Designing a minibinder for KhpA

The target is the RNA-binding protein KhpA, from Bacillota.

Target sequence: MLDLIKYIVNSFAEHTDKIEYIVNETENAVDVTVVLEESDMGKVIGKQGKIAKAMRTLVRCASQKEGKKYNIEIKERDKAE

Starting binder sequence: NSSKKKSSFWEFFSRNLYKLLKIMLKVLVDFLIEEGFIKLANRLYEVIFNEPPAKKIKEVVEEIEKEIKSDDEELKELAEAVIELAELLEQ

The two are predicted to dock like this:
Amino acid sequence: MLDLIKYIVNSFAEHTDKIEYIVNETENAVDVTVVLEESDMGKVIGKQGKIAKAMRTLVRCASQKEGKKYNIEIKERDKAE
Amino acid sequence: NSSKKKSSFWEFFSRNLYKLLKIMLKVLVDFLIEEGFIKLANRLYEVIFNEPPAKKIKEVVEEIEKEIKSDDEELKELAEAVIELAELLEQ
Repeated sequence: MLDLIKYIVNSFAEHTDKIEYIVNETENAVDVTVVLEESDMGKVIGKQGKIAKAMRTLVRCASQKEGKKYNIEIKERDKAE
Repeated sequence: NSSKKKSSFWEFFSRNLYKLLKIMLKVLVDFLIEEGFIKLANRLYEVIFNEPPAKKIKEVVEEIEKEIKSDDEELKELAEAVIELAELLEQ
């Protein structure tokens, strides 16, 4: 599933070399946080959130075989001080 | 020639949107087969093979969604997501 998530995100993001993936896997769930540059947020989420919704739906449907719940969060990179 | 990159970016974006649509359609075919909707799966597979415009994909998937009798929310959610992406690509 992580490779599918990366494929989709890389298809729409401009700054693919700056994308961070934070993965937390437990026995029953996989939490994937995708950290994007501000300029890529709209590109990956899409108009009215349709790309992000499609990605979440696709991953949920495809992951049924694994028996694990995938939770996908898309967030903007925090500016460090 | 570099001044045309904005138009090229929209083409790049549209191609990748269509690629995502194809992936979702292949998963939808697999789900239709798994749930026993073999005739619907075959119809959708034939449509995908011809790489049709987004409008045709939307029409076929809308028909399939209406014929799904199951309370399978995942199958219906996937069909609706395909329709929404096809609508976005039509724009």

The structures and binding effects described here all come from computation, and none has been measured.

What happens when Glu87Asp shortens an acidic side chain in the binder's fourth helix? Predicted binding is essentially unchanged. Glu87 only brushes the target's Lys50, and Asp87 has no lasting contact, so there seems little to lose. The starting design remains the reference, the best design so far, on which each step builds.

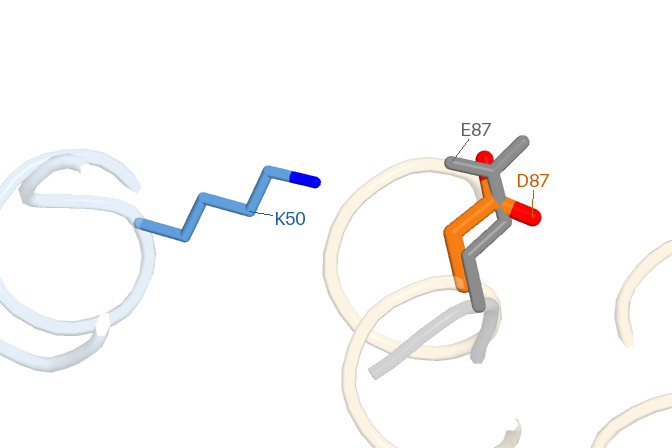
Glu87Asp beside the target's Lys50, with the old side chain in gray, the new one in orange and the target's residues in blue. These views use one predicted model apiece and draw its polar contacts as dashes; the description keeps to bonds found in a majority of the models.

How does the same helix respond to Glu74Arg together with Glu84Trp? The pair is predicted to impair binding and is dropped. Arg74 keeps the hydrogen bond to the target's Gln64 and adds packing against Cys61, but brings positive charge toward the target's Arg60. Trp84 still lies against the target's Lys50 and Lys53, without the salt bridge to Lys53. Removing acids opposite a basic surface may be the cost, though neither mutation is tested alone.

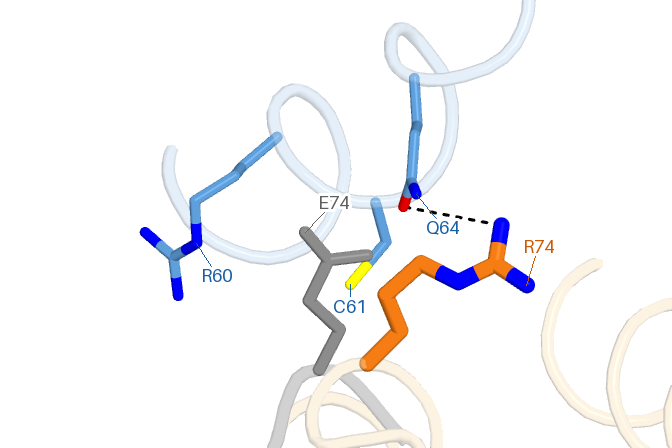
Glu74Arg with the target's Arg60, Cys61 and Gln64.

What does Phe12Arg do in the binder's first helix? Predicted binding is improved, and this design becomes the reference. The old ring merely grazes the target's Ser11, and the arginine makes no steady contact. Elsewhere, binder Phe9, Leu88 and Gln91 gain packing against the target's Glu14, Lys50 and Lys47, respectively, while binder Ile23 leaves the target's Tyr7. A polar residue may suit this apparently exposed position, but its own contacts do not explain the gain.

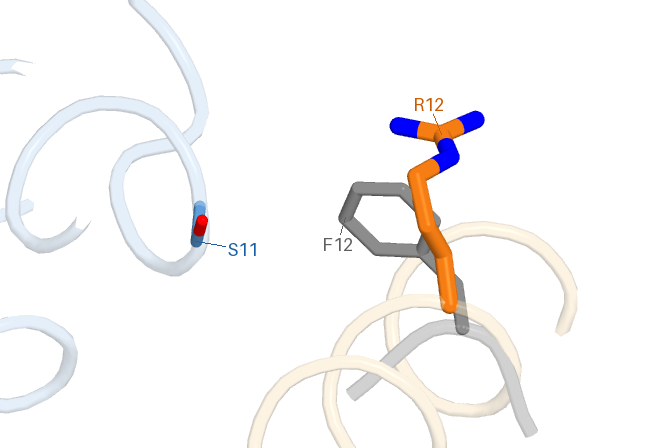
Phe12Arg near the target's Ser11.

What follows from Lys19Ile, further along that helix? Predicted binding stays about level, and the reference stands. Both the charged lysine and the hydrophobic isoleucine only skim the target's Tyr7, which suggests a position at the rim of the interface.

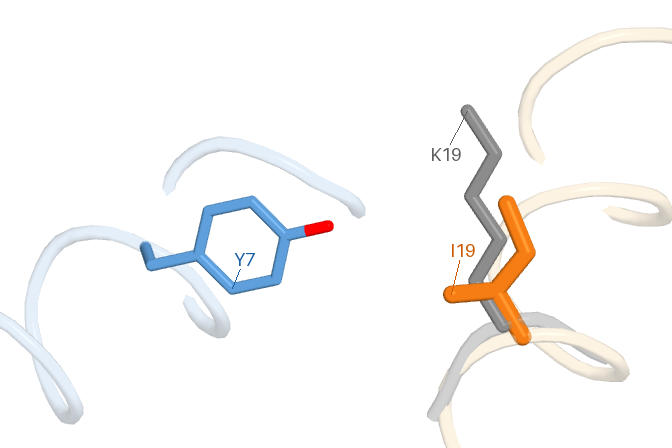
Lys19Ile near the target's Tyr7.

And if Asn16Phe puts an aromatic ring in the first helix? The modelled interface deteriorates sharply, with no reliable placement of the binder, so the mutation is discarded. Asn16 packs against the target's Ser11 and Phe12 and hydrogen-bonds to the backbone of Ser11. Phenylalanine's side chain cannot make that bond and may be too bulky for the space.

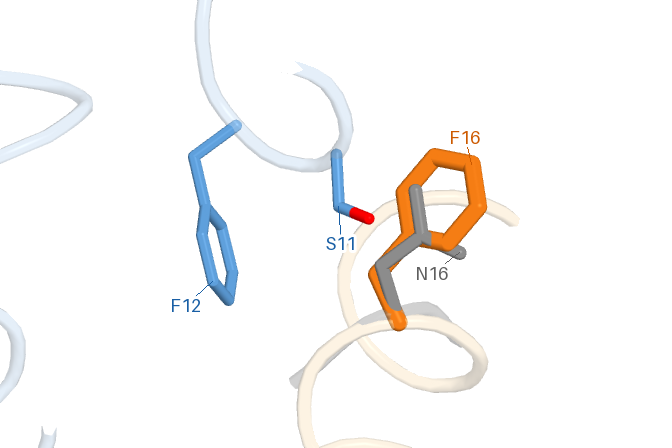
Asn16Phe with the target's Ser11 and Phe12.

What is the effect of reversing a charge in the fourth helix with Glu77Arg? Predicted binding hardly moves, and the mutation is not kept. Glu77 packs against the target's Thr57 and forms a salt bridge with Arg60, whereas Arg77 sets a like charge beside Arg60. New packing of binder Met24 on the target's Thr57, and of binder Val27 on its Cys61, may compensate. This salt bridge appears dispensable.

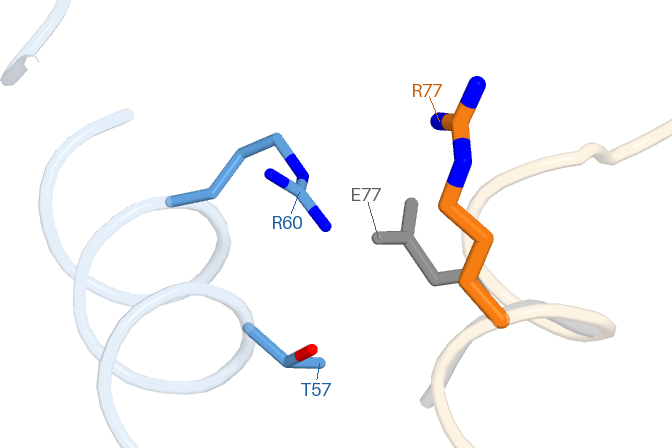
Glu77Arg with the target's Thr57 and Arg60.

How do Met24Leu in the first helix and Glu74Asp in the fourth fare together? The modelled interface improves, and both enter the reference. Leu24 keeps methionine's contact with the target's Leu58 but gives up Ala54. Asp74 retains the hydrogen bond to the target's Gln64 and adds a salt bridge with Arg60, while binder Glu77 gains a hydrogen bond to the target's Thr57. The shorter acid seems well placed between two polar partners, although Leu24 could also be responsible.

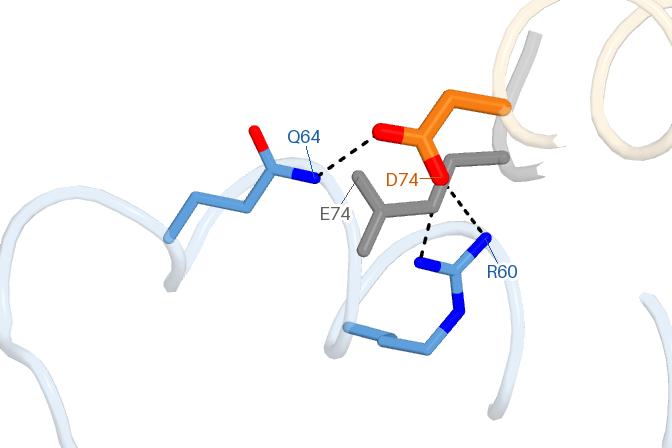
Glu74Asp with the target's Arg60 and Gln64.

What comes of combining Phe9Gln, Asp74Gln and Leu88Trp? Predicted binding is reduced, and all three are set aside. Gln9 loses the ring's packing against the target's Glu14 and Lys43. Gln74 still hydrogen-bonds to the target's Gln64 and touches Cys61, but being neutral it cannot form a salt bridge with Arg60. Trp88 extends leucine's contact with the target's Lys50 and Ile51 to Gly46 and Lys47. That wider footprint may be outweighed by the losses, but the individual effects cannot be separated.

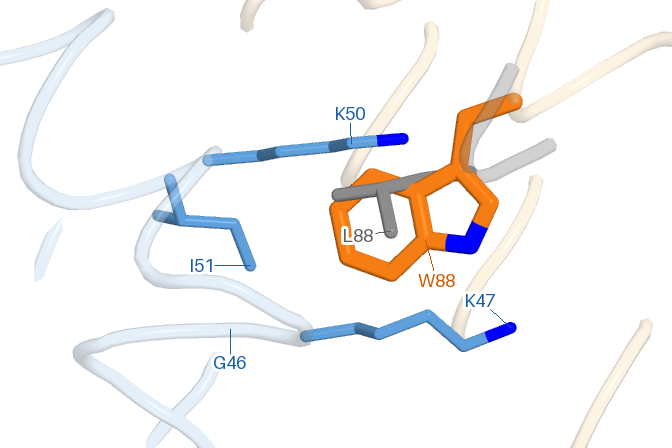
Leu88Trp with the target's Gly46, Lys47, Lys50 and Ile51.

What if Asn16Gly removes a side chain altogether? It is predicted to impair binding and is not adopted. Glycine loses the hydrogen bond to the backbone of the target's Ser11 and scarcely reaches Ser11 or Phe12. Binder Leu20 also loses its packing on the target's Phe12. Since both a ring and an empty space do worse here, asparagine's size and polarity probably matter, and glycine may loosen the helix as well.

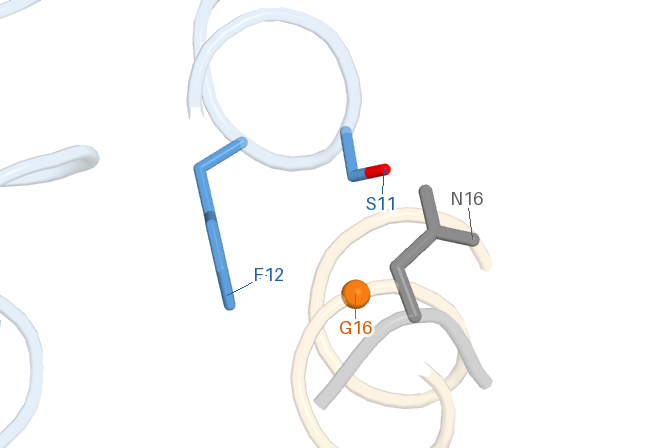
Asn16Gly with the target's Ser11 and Phe12.

One turn along, what does Leu20Asn bring? Predicted binding is greatly reduced, and the model no longer settles on a convincing complex. Leu20 rests on the target's Ile8 and Phe12, a hydrophobic patch where an amide would probably be buried without hydrogen-bond partners. The reference keeps its leucine.

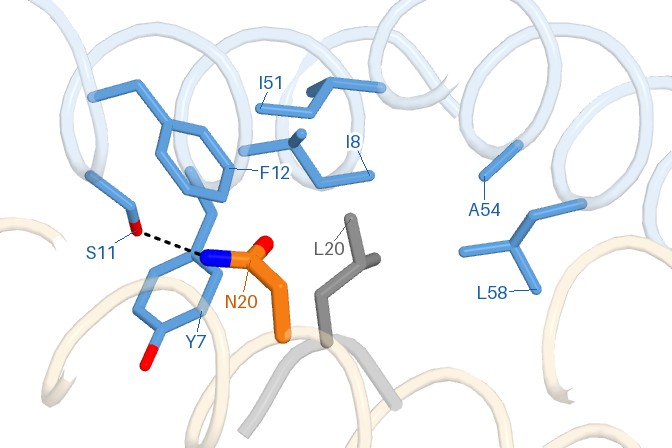
Leu20Asn amid target residues including Ile8, Phe12, Ile51 and Leu58.

How does the first helix take Phe13Arg? Predicted binding is about the same, so Phe13 stays. Its ring packs against the target's Phe12, Lys43 and Ile51, while arginine instead hydrogen-bonds to the backbone of Lys43. The polar bond may roughly repay the lost packing.

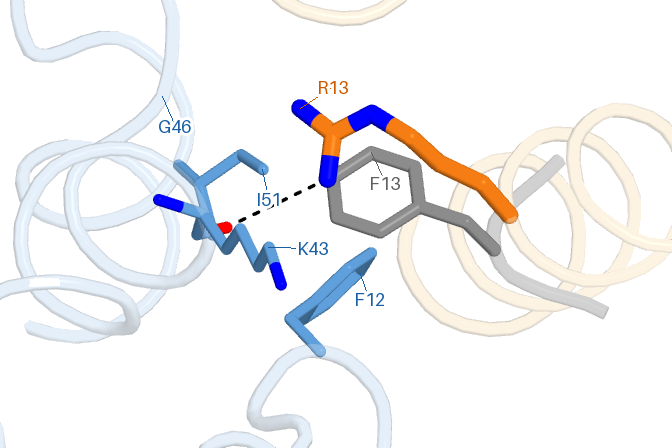
Phe13Arg with the target's Phe12, Lys43, Gly46 and Ile51.

What results when Val29Thr in the first helix joins Glu77Asp and Glu84Asp in the fourth? The trio is predicted to improve binding and becomes the reference. Neither residue at position 29 has a steady target contact. Asp77 keeps the salt bridge with the target's Arg60 but lets go of Thr57. Asp84 still packs against the target's Lys50 but loses Lys53, salt bridge included. Binder Ala81 shifts from the target's Thr57 to Ala54. Shorter acids might let the helix seat differently, but these contacts offer no clear explanation, and no single mutation can be credited.

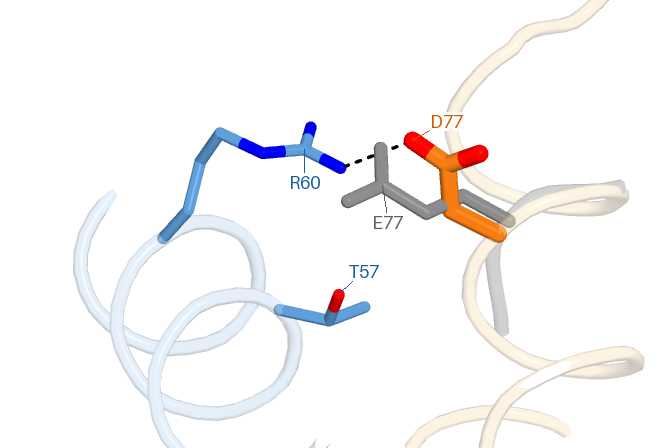
Glu77Asp with the target's Thr57 and Arg60.

Where does pairing Ser7Pro with Asn16Gly lead? The modelled interface deteriorates, and neither is kept. Position 7, early in the first helix, has no lasting target contact as serine or proline. Gly16 again forfeits the bond to the target's Ser11, and a new hydrogen bond from binder Arg12 to the backbone of the target's Ala13 does not appear to make up for it.

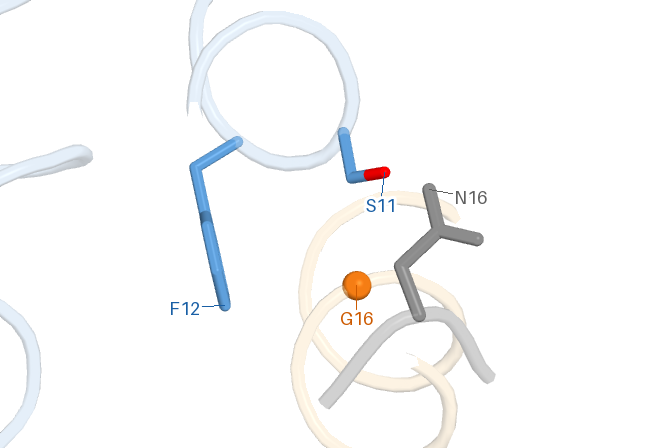
Asn16Gly, from the pair with Ser7Pro, beside the target's Ser11 and Phe12.

What does Asn16Gly do alone on this reference? Predicted binding is again reduced, so the proline is not needed to explain the previous step. Besides the bond to the target's Ser11, the binder loses packing from Phe9, Phe13 and Leu88 to the target's Glu14, Lys43 and Ile51, respectively. Binder Lys19 and Ile23 gain contact with the target's Tyr7, suggesting that the helix shifts without its anchor. Asn16 stays.

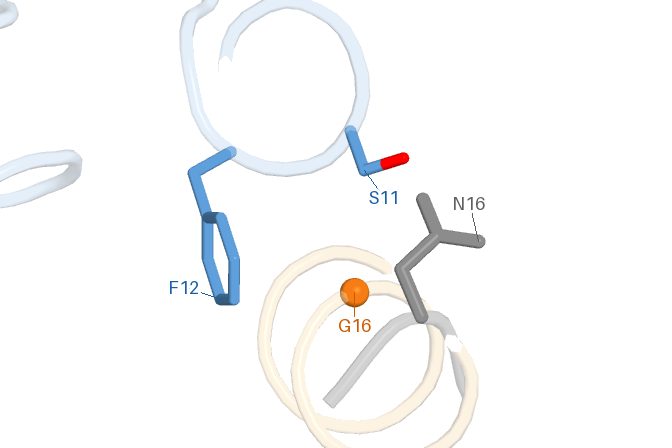
Asn16Gly as a single mutation, with the target's Ser11 and Phe12.

Does Leu85Ile, in the fourth helix, make a difference? Predicted binding is practically unchanged, and leucine is retained. Both isomers pack against the target's Ile51 and Ala54, so this hydrophobic spot seems to accept either branching pattern.

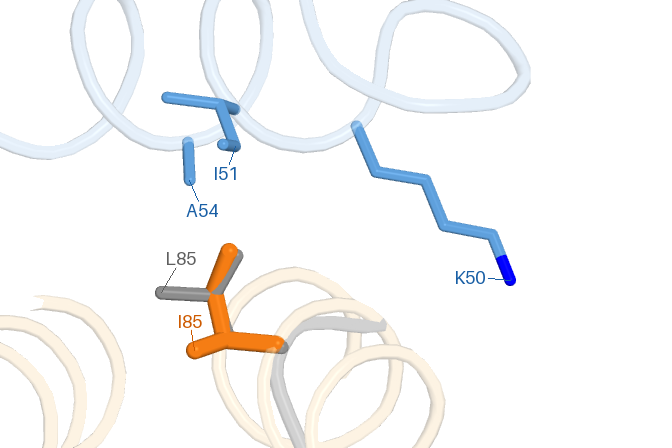
Leu85Ile with the target's Lys50, Ile51 and Ala54.

What about Leu20Arg, which places a long, charged side chain in the first helix? It is predicted to impair binding severely, leaving no trustworthy bound arrangement, and is discarded. Like asparagine, arginine replaces leucine's packing on the target's Ile8 and Phe12 with a group that is costly to bury. Two quite different polar residues thus point to a need for hydrophobic character here.

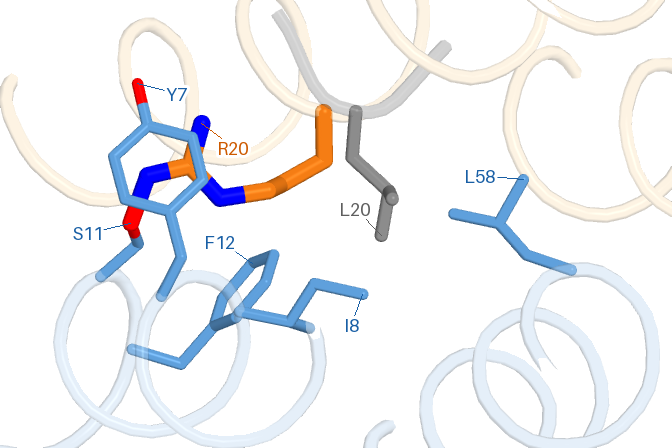
Leu20Arg amid target residues including Ile8, Phe12 and Leu58.

How does a small polar residue fare with Lys19Thr? Predicted binding is much as before, and the reference holds. Threonine, like lysine and isoleucine, makes only glancing contact with the target's Tyr7. A hydrogen bond appears between binder Gln91 and the target's Lys47 without evident benefit.

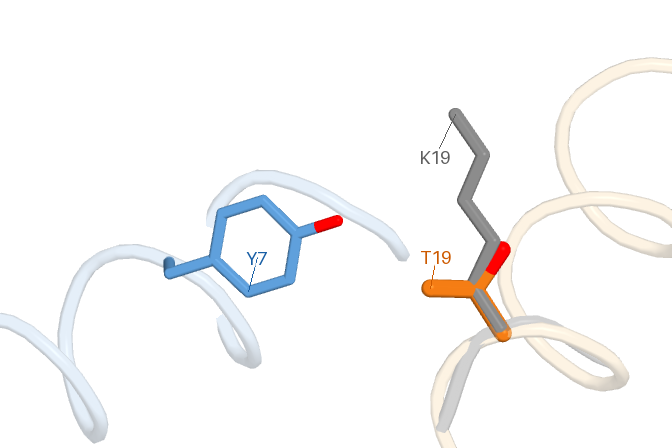
Lys19Thr near the target's Tyr7.

What happens with Glu80Asp in the fourth helix? Predicted binding shows no real change, and the mutation is left out. Glu80 just reaches the target's Lys53, and aspartate has no steady contact, so this position probably contributes little either way.

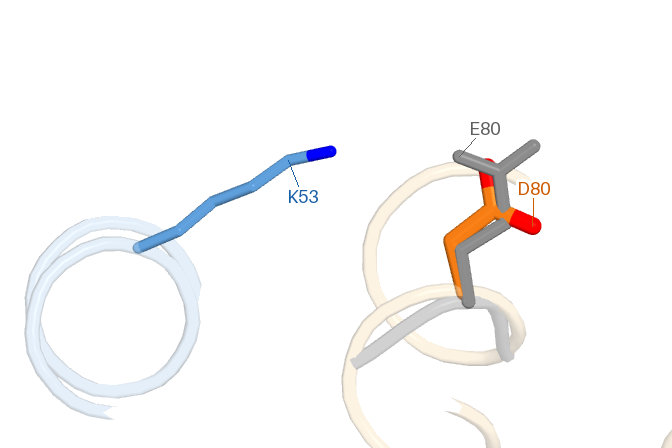
Glu80Asp near the target's Lys53.

What do Asn16Gly, Leu17Ala and Lys19Ile do together in the first helix? The modelled interface deteriorates greatly, and the set is rejected. Gly16 loses the bond to the target's Ser11, Ala17 keeps contact with the target's Phe12 but no longer reaches Ile51, and Ile19 now packs on the target's Tyr7. Binder Leu20 slips from the target's Phe12 toward Met55. The drop exceeds that of Asn16Gly alone, and Lys19Ile was neutral earlier, so trimming Leu17 is a plausible, though unisolated, cause of the extra loss.

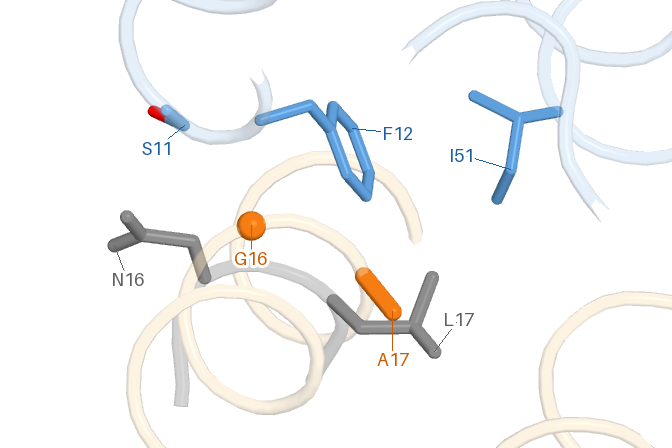
Asn16Gly and Leu17Ala with the target's Ser11, Phe12 and Ile51.

The best design overall carries Phe12Arg, Met24Leu, Val29Thr, Glu74Asp, Glu77Asp and Glu84Asp. Its predicted binding is greatly improved over the start, and its interface is modelled with confidence.

Final binder sequence: NSSKKKSSFWERFSRNLYKLLKILLKVLTDFLIEEGFIKLANRLYEVIFNEPPAKKIKEVVEEIEKEIKSDDEDLKDLAEAVIDLAELLEQ

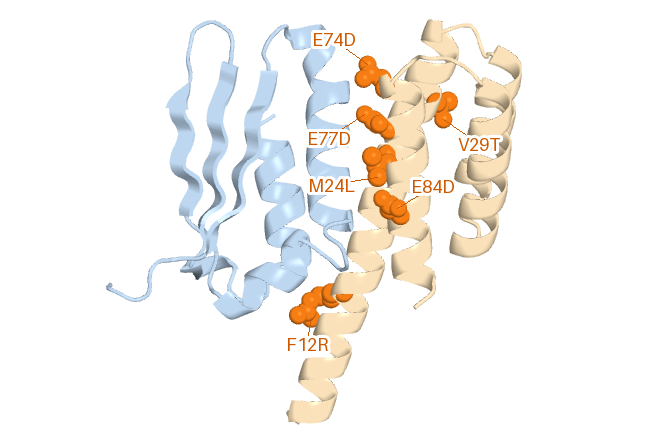
The whole final complex, with the target in pale blue, the binder in pale orange and the side chains that differ from the start as orange spheres.

The predictions favor two binder helices covering a hydrophobic surface on KhpA and meeting its basic rim. The clearest preferences are a compact hydrogen-bond donor at binder position 16, where asparagine reaches the backbone of the target's Ser11, and a hydrophobic residue at position 20, where leucine covers the target's Ile8 and Phe12. Binder Leu17 and Leu85 extend the packing to the target's Ile51, binder Ile23, Leu24 and Val27 cover its Leu58, and binder Phe31 and Leu78 meet its Cys61.

At the rim, the favored design has aspartates at binder positions 74 and 77 facing the target's Arg60, and at 84 against its Lys50, though these gains came in combinations and position 77 also tolerates arginine. Arginine is preferred to phenylalanine at binder position 12, while positions 13, 19, 80 and 87 accept the substitutions tried. The predictions argue against glycine or a bulky ring at position 16 and polar or charged residues at 20 and, less certainly, against shrinking Leu17 or removing the negative charge at 74.